# Design review: a minibinder against GcvH

The target was GcvH from Syntrophomonadaceae, the H protein of the glycine cleavage system.

Target sequence: MYIPEELLYDKNNYWVKVMGEEVLIGLTEYGQSTTGDILYLELVPEDTVLPRGEQFGSIESGKWVGQLTAPVSGVVVERNRDIEASPRQVNAHPYEQGWLVRVKLIDPGELESLMGAADYTRWVEEQIRLDEEDEVAL

Starting binder, 74 residues: MSEAARLLYEIDYLIRKYLRKHREYRKYYARYQFRQMKIKLKADRNARFSDFEVRQLRVYHRHILRVIREYILQ

Modelled complex:
């Protein structure tokens, strides 16, 4: 499992690359793998104001349909139009061509609540262990 | 019982009965969000799930049945 050391992460499997007052946001390798092969992807347009936790897009695979939820608050500066046309780039190159949105931060302090690579790695490994053991029985 | 709860119980049953013993197929059926939904229901039997969450469960249910049919019950 590849988890770049320089990025920040959340428990919804987004990576966040800090670029001054802006961030780049995408799905992690783990995040795209659990989603499956993406068939459709839509992103909110530029200038959309995103409160943390709000939807900034939608994603659909044969396995799952989901909403993309903002890991930090900001204003969308740029959406990745290439992946709307070729959503499989999110699966193939999640940290490169598969980025989702670039956002100007409203509240930079929110970055402090995100995980570094070591903490995210531990959390992912625990999620994988829990899924293999399936300790949550109904 | 809500549709979400029925789907959660049915999918959990299908995975446990047909798929859990087959670790080699885990990538086809393991799903973090499904486990989180199970935790929510277990914590509150009257948990509410949105229409969108019900759609997620319907898609996943169909997928689980497909995996069972293609890899287990050929």
């Amino acid at each position: 499992m590849y988890i770049p050391e320089e990025l920040l992460y959340d428990k919804n499997n987004y990576w966040v690359k800090v670029m001054g007052e802006e961030v780049l946001i995408g799905l992690t390798e783990y995040g795209q793998s659990t989603t499956g092969d993406i068939l459709y992807l839509e992103l909110v347009p530029e200038d959309t104001v995103l409160p943390r936790g709000e939807q900034f897009g939608s994603i659909e695979s044969g396995k799952w349909v989901g909403q993309l939820t903002a890991p930090v608050s900001g204003v969308v500066v740029e959406r990745n139009r290439d992946i709307e046309a070729s959503p499989r780039q999110v699966n193939a190159h999640p940290y490169e061509q598969g980025w989702l949105v670039r956002v100007k931060l409203i509240d930079p302090g929110e970055l402090e609540s995100l995980m570094g690579a070591a903490d995210y790695t531990r959390w992912v490994e625990e999620q994988i262990r829990l899924d293999e053991e399936d300790e949550v029985a109904l | 019982m809500s549709e979400a709860a029925r789907l959660l119980y049915e999918i959990d049953y299908l995975i446990r009965k047909y798929l859990r013993k087959h670790r080699e197929y885990r990538k086809y059926y393991a799903r973090y969000q499904f486990r989180q939904m199970k935790i929510k229901l277990k914590a509150d039997r009257n948990a509410r799930f949105s229409d969108f969450e019900v759609r997620q469960l319907r898609v996943y249910h169909r997928h689980i049945l497909r995996v069972i049919r293609e890899y287990i019950l050929q």

The site took in the target's stretch from Glu60 to Gln67, its acidic C-terminal helix and tail, and nearby residues around Asn13 and Thr34. Nothing was assayed, so every structure and every effect on binding here is a model's prediction.

Each round made substitutions in the current lead, the best binder so far. The first lead was the starting design, which the model could not place on the target with confidence.

## 1. Arg35Glu

Binding was examined for the Arg35Glu variant, and the predicted result was a loss relative to the current lead. The substitution reversed a charge in the binder's second helix. Added negative charge may suit an acidic target poorly, but neither design docked reliably enough to show this.

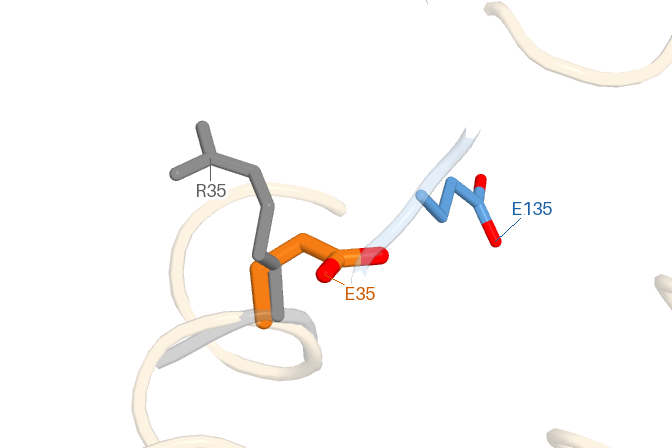
Arg35Glu near target Glu135, with the old binder overlaid on the new pose, the old side chain gray, the new one orange and target residues blue. Only one of the repeated predictions is pictured each time, with dashes for its possible hydrogen bonds; a bond that most other predictions lack is treated as absent in the text.

## 2. Leu8Val

Modelled binding after Leu8Val was about the same, and the lead was kept. The smaller side chain, in the first helix, only grazed target Leu138. The starting design offered no dependable contacts for comparison.

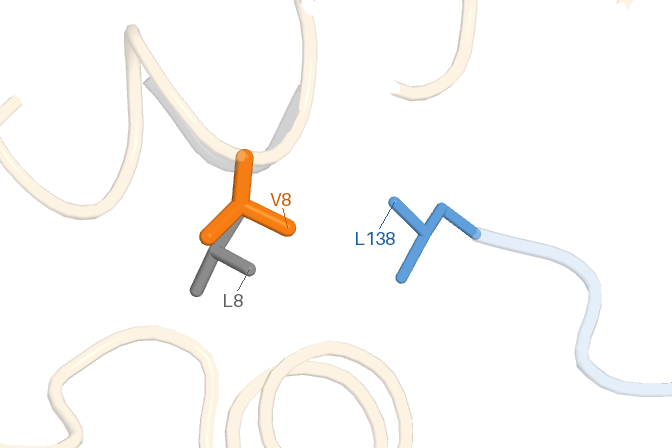
Leu8Val beside target Leu138.

## 3. Arg55Pro

In the Arg55Pro variant, predicted recognition of the target was poorer than in the lead. Placement remained uncertain. Proline lacks the backbone NH that a helix uses for hydrogen bonding, so it may have disturbed the binder's third helix.

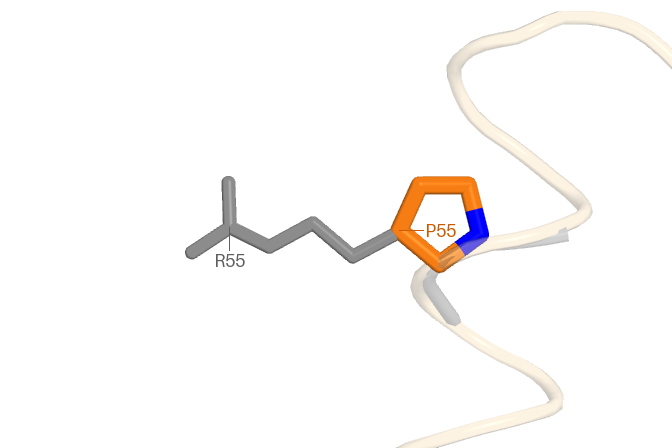
Arg55Pro with the old binder overlaid on the new pose and no target residue close enough to draw.

## 4. Arg35Leu

Arg35Leu in the binder was expected to lower affinity. Again no trustworthy pose emerged. Leucine removed the positive charge without adding a negative one, suggesting that charge repulsion alone did not account for this position's behavior.

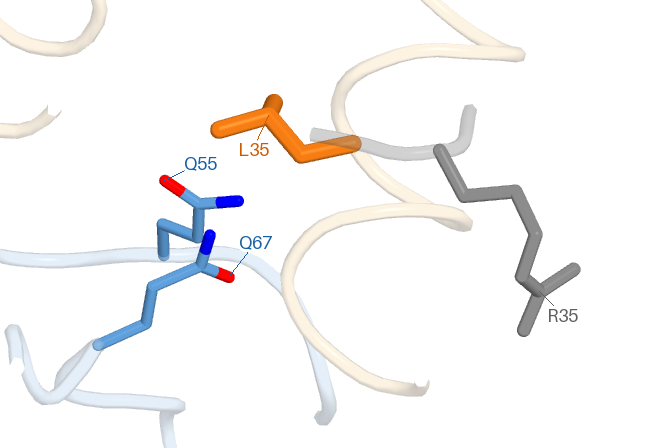
Arg35Leu near target Gln55 and Gln67, with the old binder overlaid on the new pose.

## 5. Arg35His

For Arg35His, the model expected binding to fall. Histidine can form hydrogen bonds, but it is shorter than arginine and mostly uncharged. With the docking unresolved, no particular contact could be blamed.

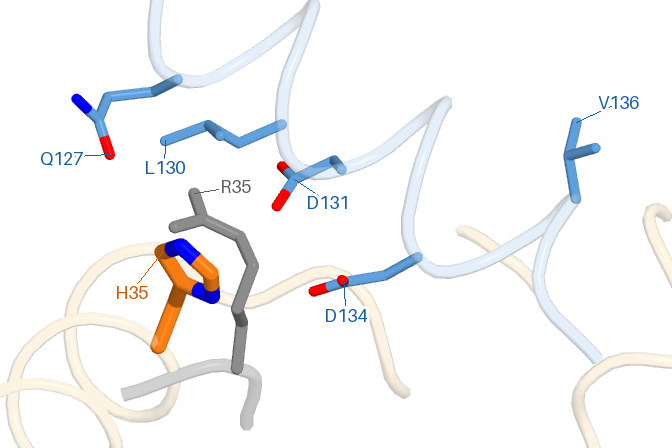
Arg35His with target Gln127, Leu130, Asp131, Asp134 and Val136.

## 6. Arg35Lys, Tyr60Glu and Arg66Pro

Arg35Lys, Tyr60Glu and Arg66Pro were examined together, and the result was a loss in predicted binding. Lysine preserved the charge at binder position 35, while the third helix traded an aromatic ring for an acid and gained a proline. There was still no reliable pose, and the effects could not be separated.

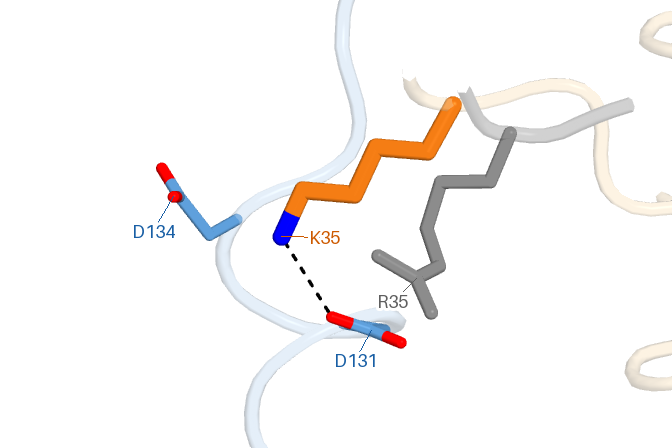
Arg35Lys near target Asp131 and Asp134, with the old binder overlaid on the new pose.

## 7. Arg35Phe

Predicted binding after Arg35Phe was reduced, and placement stayed uncertain. An acid, an aliphatic chain and two different rings had now each fared worse than arginine. Its reach and positive charge were plausible reasons, and it stayed in the lead.

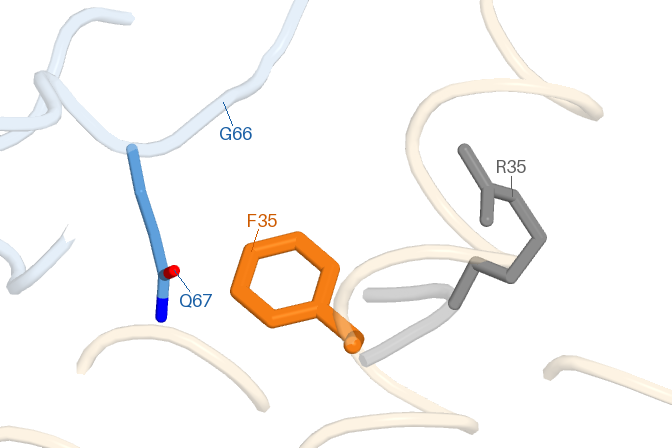
Arg35Phe near target Gly66 and Gln67, with the old binder overlaid on the new pose.

## 8. Arg31His

In the Arg31His variant, predicted recognition was greatly improved, and it became the current lead. The binder now had a credible pose, with His31, in the loop before the second helix, resting against target Thr34, Lys63 and Trp64. A compact, largely neutral ring probably fitted there better than a long cation beside the target's lysine.

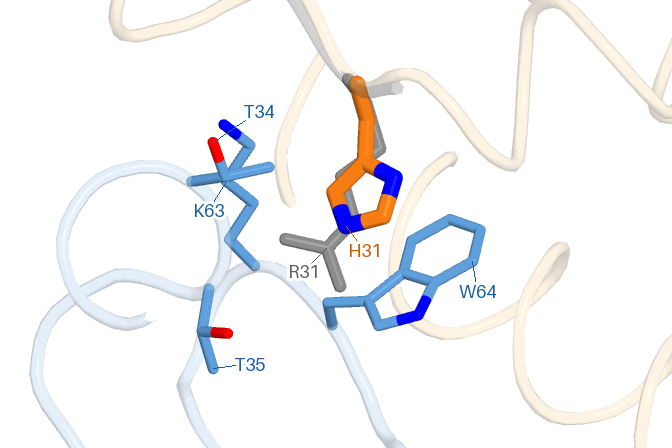
Arg31His with target Thr34, Thr35, Lys63 and Trp64.

## 9. Lys38Gln

Lys38Gln in the binder was expected to weaken binding. From the second helix, lysine had formed a salt bridge with target Asp134, hydrogen-bonded to the backbone of Val136, and lain against Val136 and Leu138. Glutamine kept only the Leu138 contact. The acidic tail appeared to favor a long, positive side chain here, and lysine stayed.

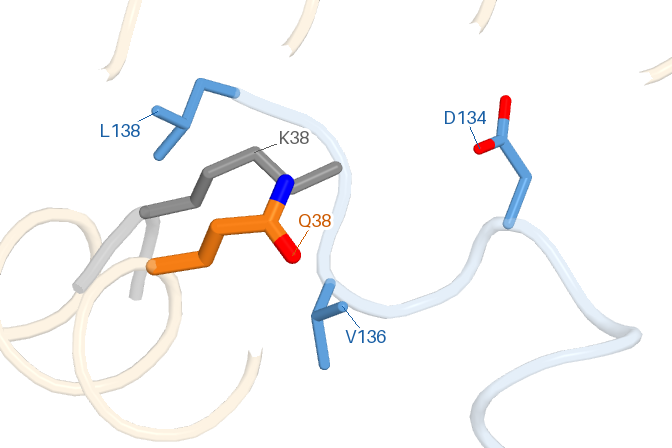
Lys38Gln with target Asp134, Val136 and Leu138.

## 10. Leu8Val

For Leu8Val, now on the His31 lead, the model expected binding to hold. Both side chains merely brushed target Leu138, consistent with a peripheral position. Binder Arg16 gained a salt bridge with target Asp134, while binder Leu41 lost contact with target Leu138. The substitution was not adopted.

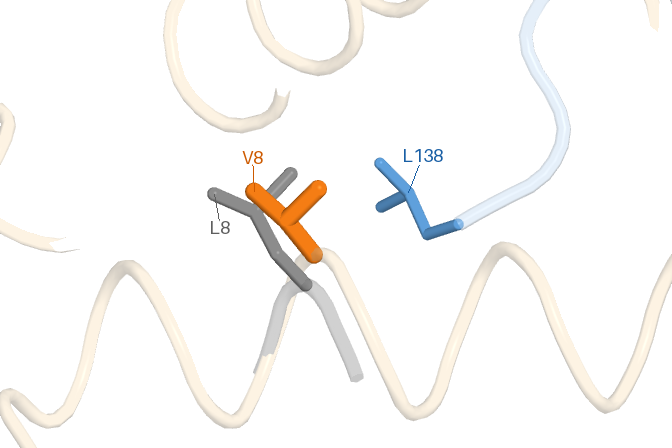
Leu8Val beside target Leu138.

## 11. Gln33Val

Binding was examined for Gln33Val, and the predicted result was a large loss. The glutamine, in the binder's second helix, had both hydrogen-bonded to target Trp64 and packed against it. With valine, the model could no longer settle on a pose. A short, branched side chain with no polar group presumably could not fill that double role.

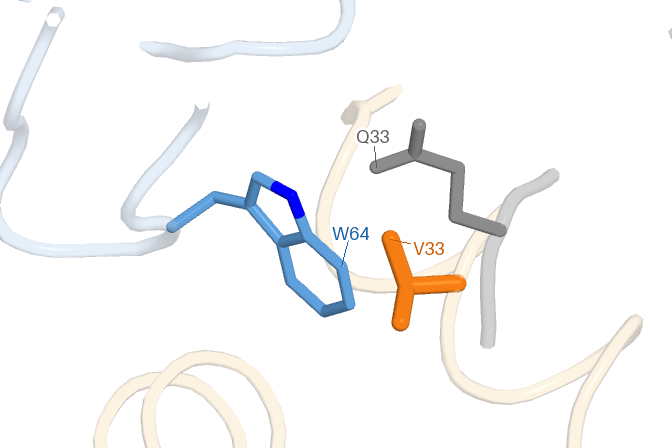
Gln33Val beside target Trp64, with the variant overlaid on the earlier design's pose.

## 12. His31Phe

Modelled binding after His31Phe was sharply reduced. Phenylalanine still met target Thr34, Lys63 and Trp64. Elsewhere, binder Phe34 lost its packing on target Trp64, and binder Arg55 gained contact with target Val65. These shifts did not clearly explain so large a drop. Since arginine had also done worse, histidine's combination of small size and polarity may have mattered.

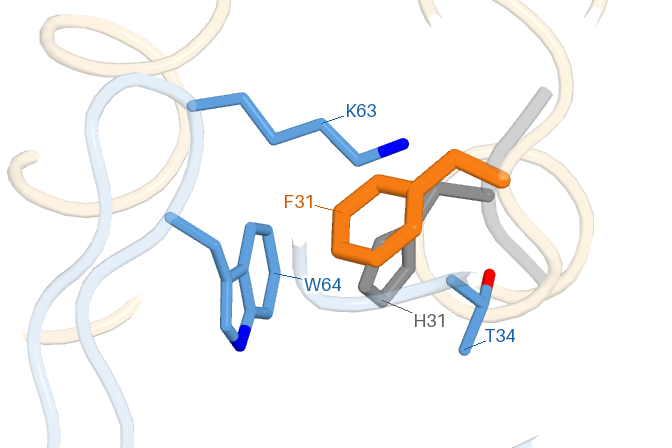
His31Phe with target Thr34, Lys63 and Trp64.

## 13. Tyr60Phe

In the Tyr60Phe variant, predicted recognition was improved, making it the current lead. Both rings packed from the third helix onto target Lys63 and Trp64. Binder Arg55 gained contact with target Val65, while binder Tyr32 lost its hydrogen bond to target Asn13 and its packing on Thr34. The hydroxyl at position 60 may have been costly to bury, though the contacts alone did not account for the gain.

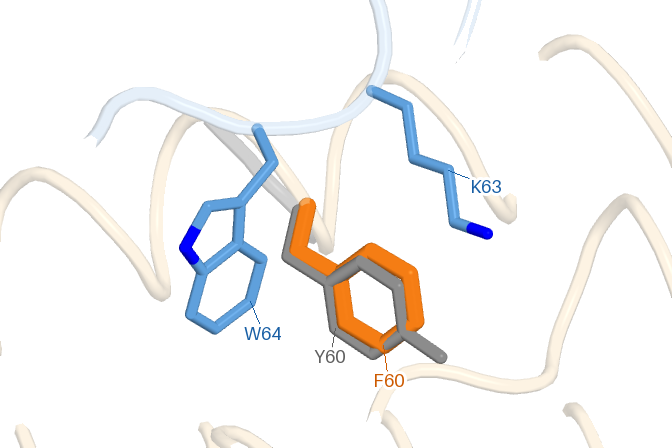
Tyr60Phe with target Lys63 and Trp64.

## 14. Asp12Asn

Asp12Asn in the binder was expected to leave affinity about intact. It removed a first-helix negative charge close to target Asp134 and kept the packing on Leu138, but gave up a hydrogen bond to that residue's backbone.

Binder Lys38 gained a salt bridge with target Asp134, and binder Tyr32 packed on target Thr34. Binder Arg20 and Lys42 lost hydrogen bonds to the backbone of target Asp131 and Ala137, respectively. Gains and losses seemed to cancel, and aspartate stayed.

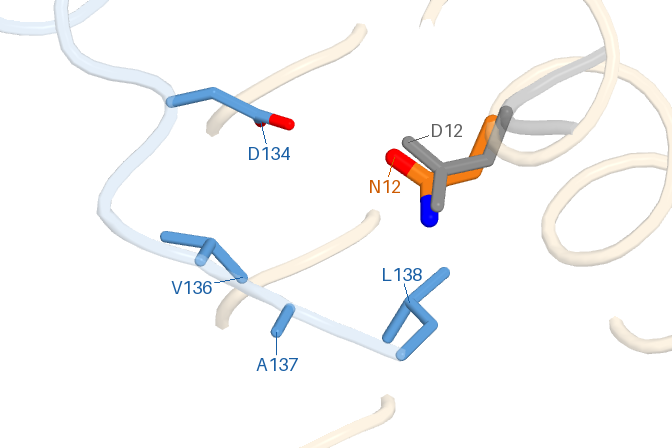
Asp12Asn with target Asp134, Val136, Ala137 and Leu138.

## 15. Arg26Gln, Tyr29His and Phe34Met

For Arg26Gln, Tyr29His and Phe34Met together, the model expected binding to fall steeply. In the binder's loop, Arg26 had formed a salt bridge with target Glu132, whereas glutamine made no lasting contact. Tyr29 had grazed target Asp131, and its replacement made a backbone hydrogen bond to target Lys63. In the second helix, methionine kept Phe34's contact with target Trp64.

Among other shifts, binder His31 lost its packing on target Lys63, and binder Met37 its packing on Trp64. This loosening and the lost salt bridge were both plausible causes, but no substitution was isolated.

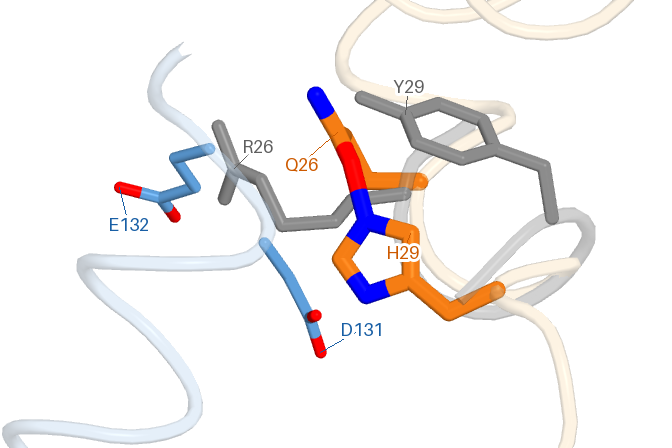
Arg26Gln and Tyr29His with target Asp131 and Glu132.

## 16. Tyr29Glu, Tyr32Gln and Leu41Pro

Tyr29Glu, Tyr32Gln and Leu41Pro were examined together, and the result was a large loss in predicted binding, with no dependable pose. Binder Tyr29 had lightly touched target Asp131, Tyr32 had skimmed target Asn12, Asn13 and Thr34, and Leu41 had rested on target Leu138. An acid near Asp131, a missing ring or a proline within the second helix could each have contributed.

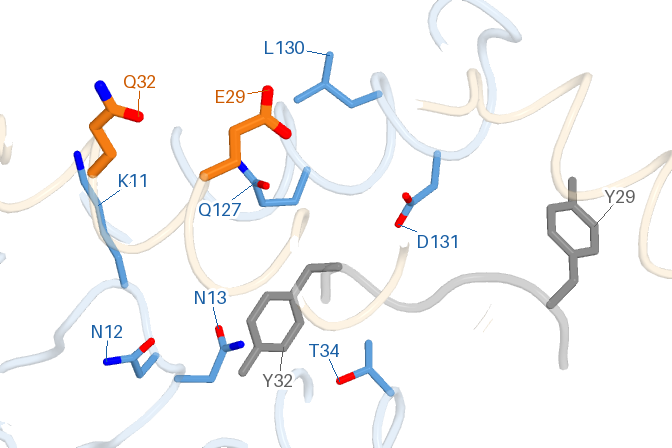
Tyr32Gln and Tyr29Glu near target Asn12, Asn13, Thr34 and Asp131, with the variant overlaid on the earlier design's pose.

## 17. Phe60Gln

Predicted binding after Phe60Gln was greatly reduced. The binder gave up the ring that had lain against target Lys63 and Trp64, and its placement became uncertain. With phenylalanine ahead of tyrosine and glutamine far behind, this position appeared to need a nonpolar face against the tryptophan and the lysine's hydrocarbon stem.

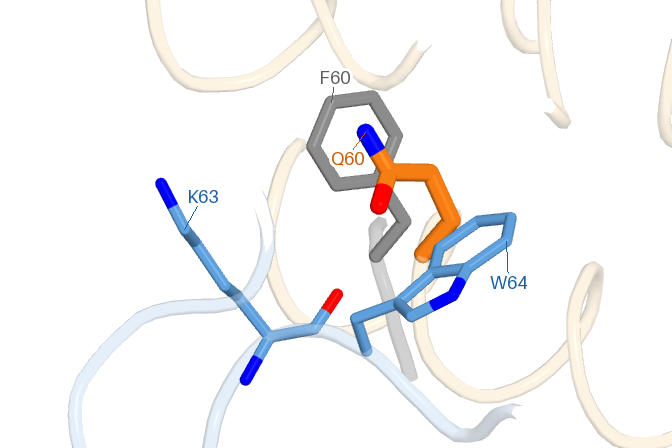
Phe60Gln with target Lys63 and Trp64.

## 18. His31Met, Gln56Leu and Val59Trp

In the variant carrying His31Met, Gln56Leu and Val59Trp, predicted recognition was far poorer, and no convincing pose remained. Binder His31 had sat against target Thr34, Lys63 and Trp64. In the third helix, Gln56 and Val59 had both packed on target Trp64 and Val65, with Gln56 also hydrogen-bonding to the Val65 backbone. Leucine could not supply that side-chain bond, tryptophan may have crowded the surface, and methionine lacked histidine's ring. Their separate effects were unknown.

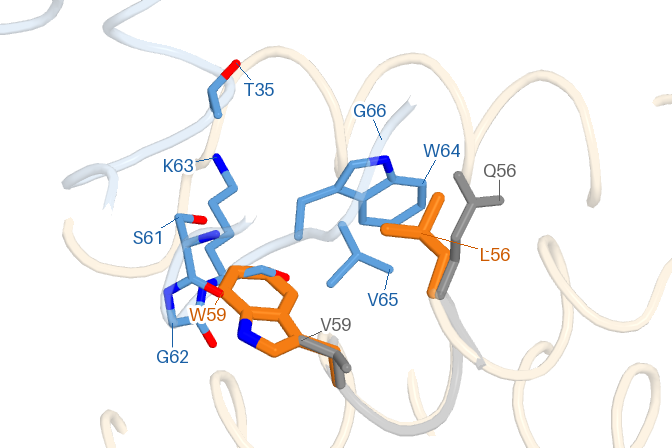
Val59Trp and Gln56Leu near target Lys63, Trp64 and Val65, with the variant overlaid on the earlier design's pose.

## 19. Leu8Ile, Ala30Arg and Ile39Gln

Leu8Ile, Ala30Arg and Ile39Gln together were expected to raise affinity, and all were carried forward. In the binder's loop, Arg30 kept alanine's backbone hydrogen bond to target Lys63 and its packing on Asp131, and added a salt bridge with Glu135. Neither Ile8 nor Gln39 touched the target consistently, whereas their predecessors had grazed target Leu138 and packed on Val136, respectively.

Binder Arg16 gained hydrogen bonds to the backbone of target Asp134 and Ala137, and binder Arg20 to that of Glu135. Binder Tyr9 and Asp12 lost contact with target Leu138. The tail thus appeared to be held more through polar contacts. The new salt bridge was a plausible contributor, but Ala30Arg was never tested alone.

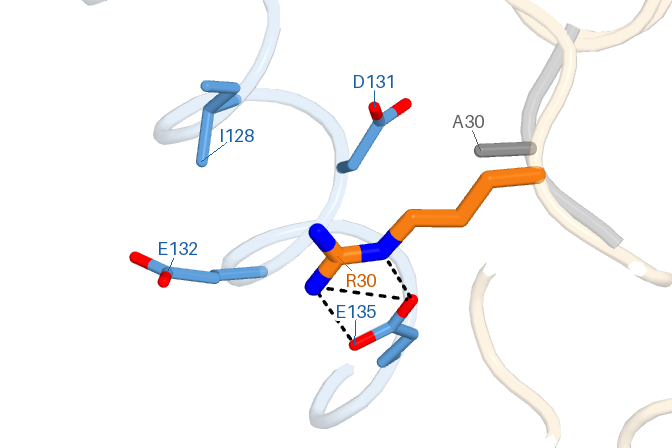
Ala30Arg with target Ile128, Asp131, Glu132 and Glu135.

## The resulting design

The best design overall was the round 19 variant, carrying Leu8Ile, Ala30Arg, Arg31His, Ile39Gln and Tyr60Phe. Its interface was modelled with confidence, and its predicted binding was far better than at the start.

Final sequence: MSEAARLIYEIDYLIRKYLRKHREYRKYYRHYQFRQMKQKLKADRNARFSDFEVRQLRVFHRHILRVIREYILQ

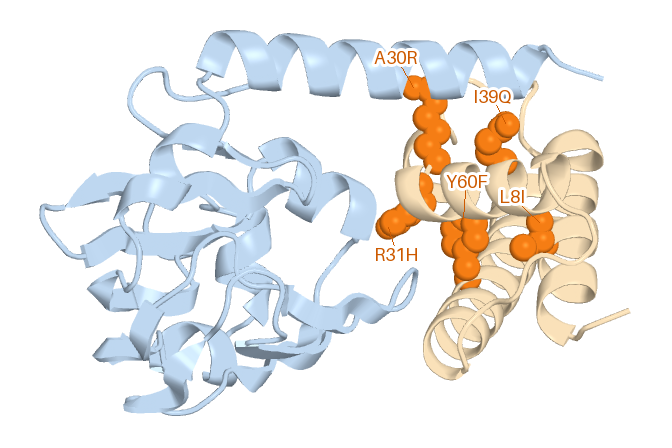
The final complex, with the target pale blue, the binder pale orange and side chains that differ from the start as orange spheres.

## What the predictions favor against GcvH

The predictions favored close packing around target Lys63, Trp64 and Val65. Single substitutions gave the clearest support for three binder positions: a compact polar histidine at 31, a glutamine able to hydrogen-bond to Trp64 at 33, and a nonpolar aromatic ring at 60. Binder Phe34, Met37, Phe52, Gln56, Val59 and His63 extended the packing on and around this patch, but were not tested individually.

Along the target's acidic end, the predictions favored long, positive side chains. In the final model, binder Arg35 paired with target Asp131, Arg16 and Lys38 with Asp134, and Arg26 and Arg30 with Glu135. Arg35 also hydrogen-bonded to target Gln127, which may explain why it outperformed its replacements, although those comparisons lacked reliable poses. Across the site, binder Arg55 paired with target Glu60.

The predictions argued against arginine or phenylalanine at binder position 31, valine at 33, glutamine at 60, and removing the positive charge at 35 or 38. Every variant with a new helical proline also fared worse, though only Arg55Pro was tested alone. Binder positions 8 and 12 tolerated conservative substitutions with little change in predicted binding.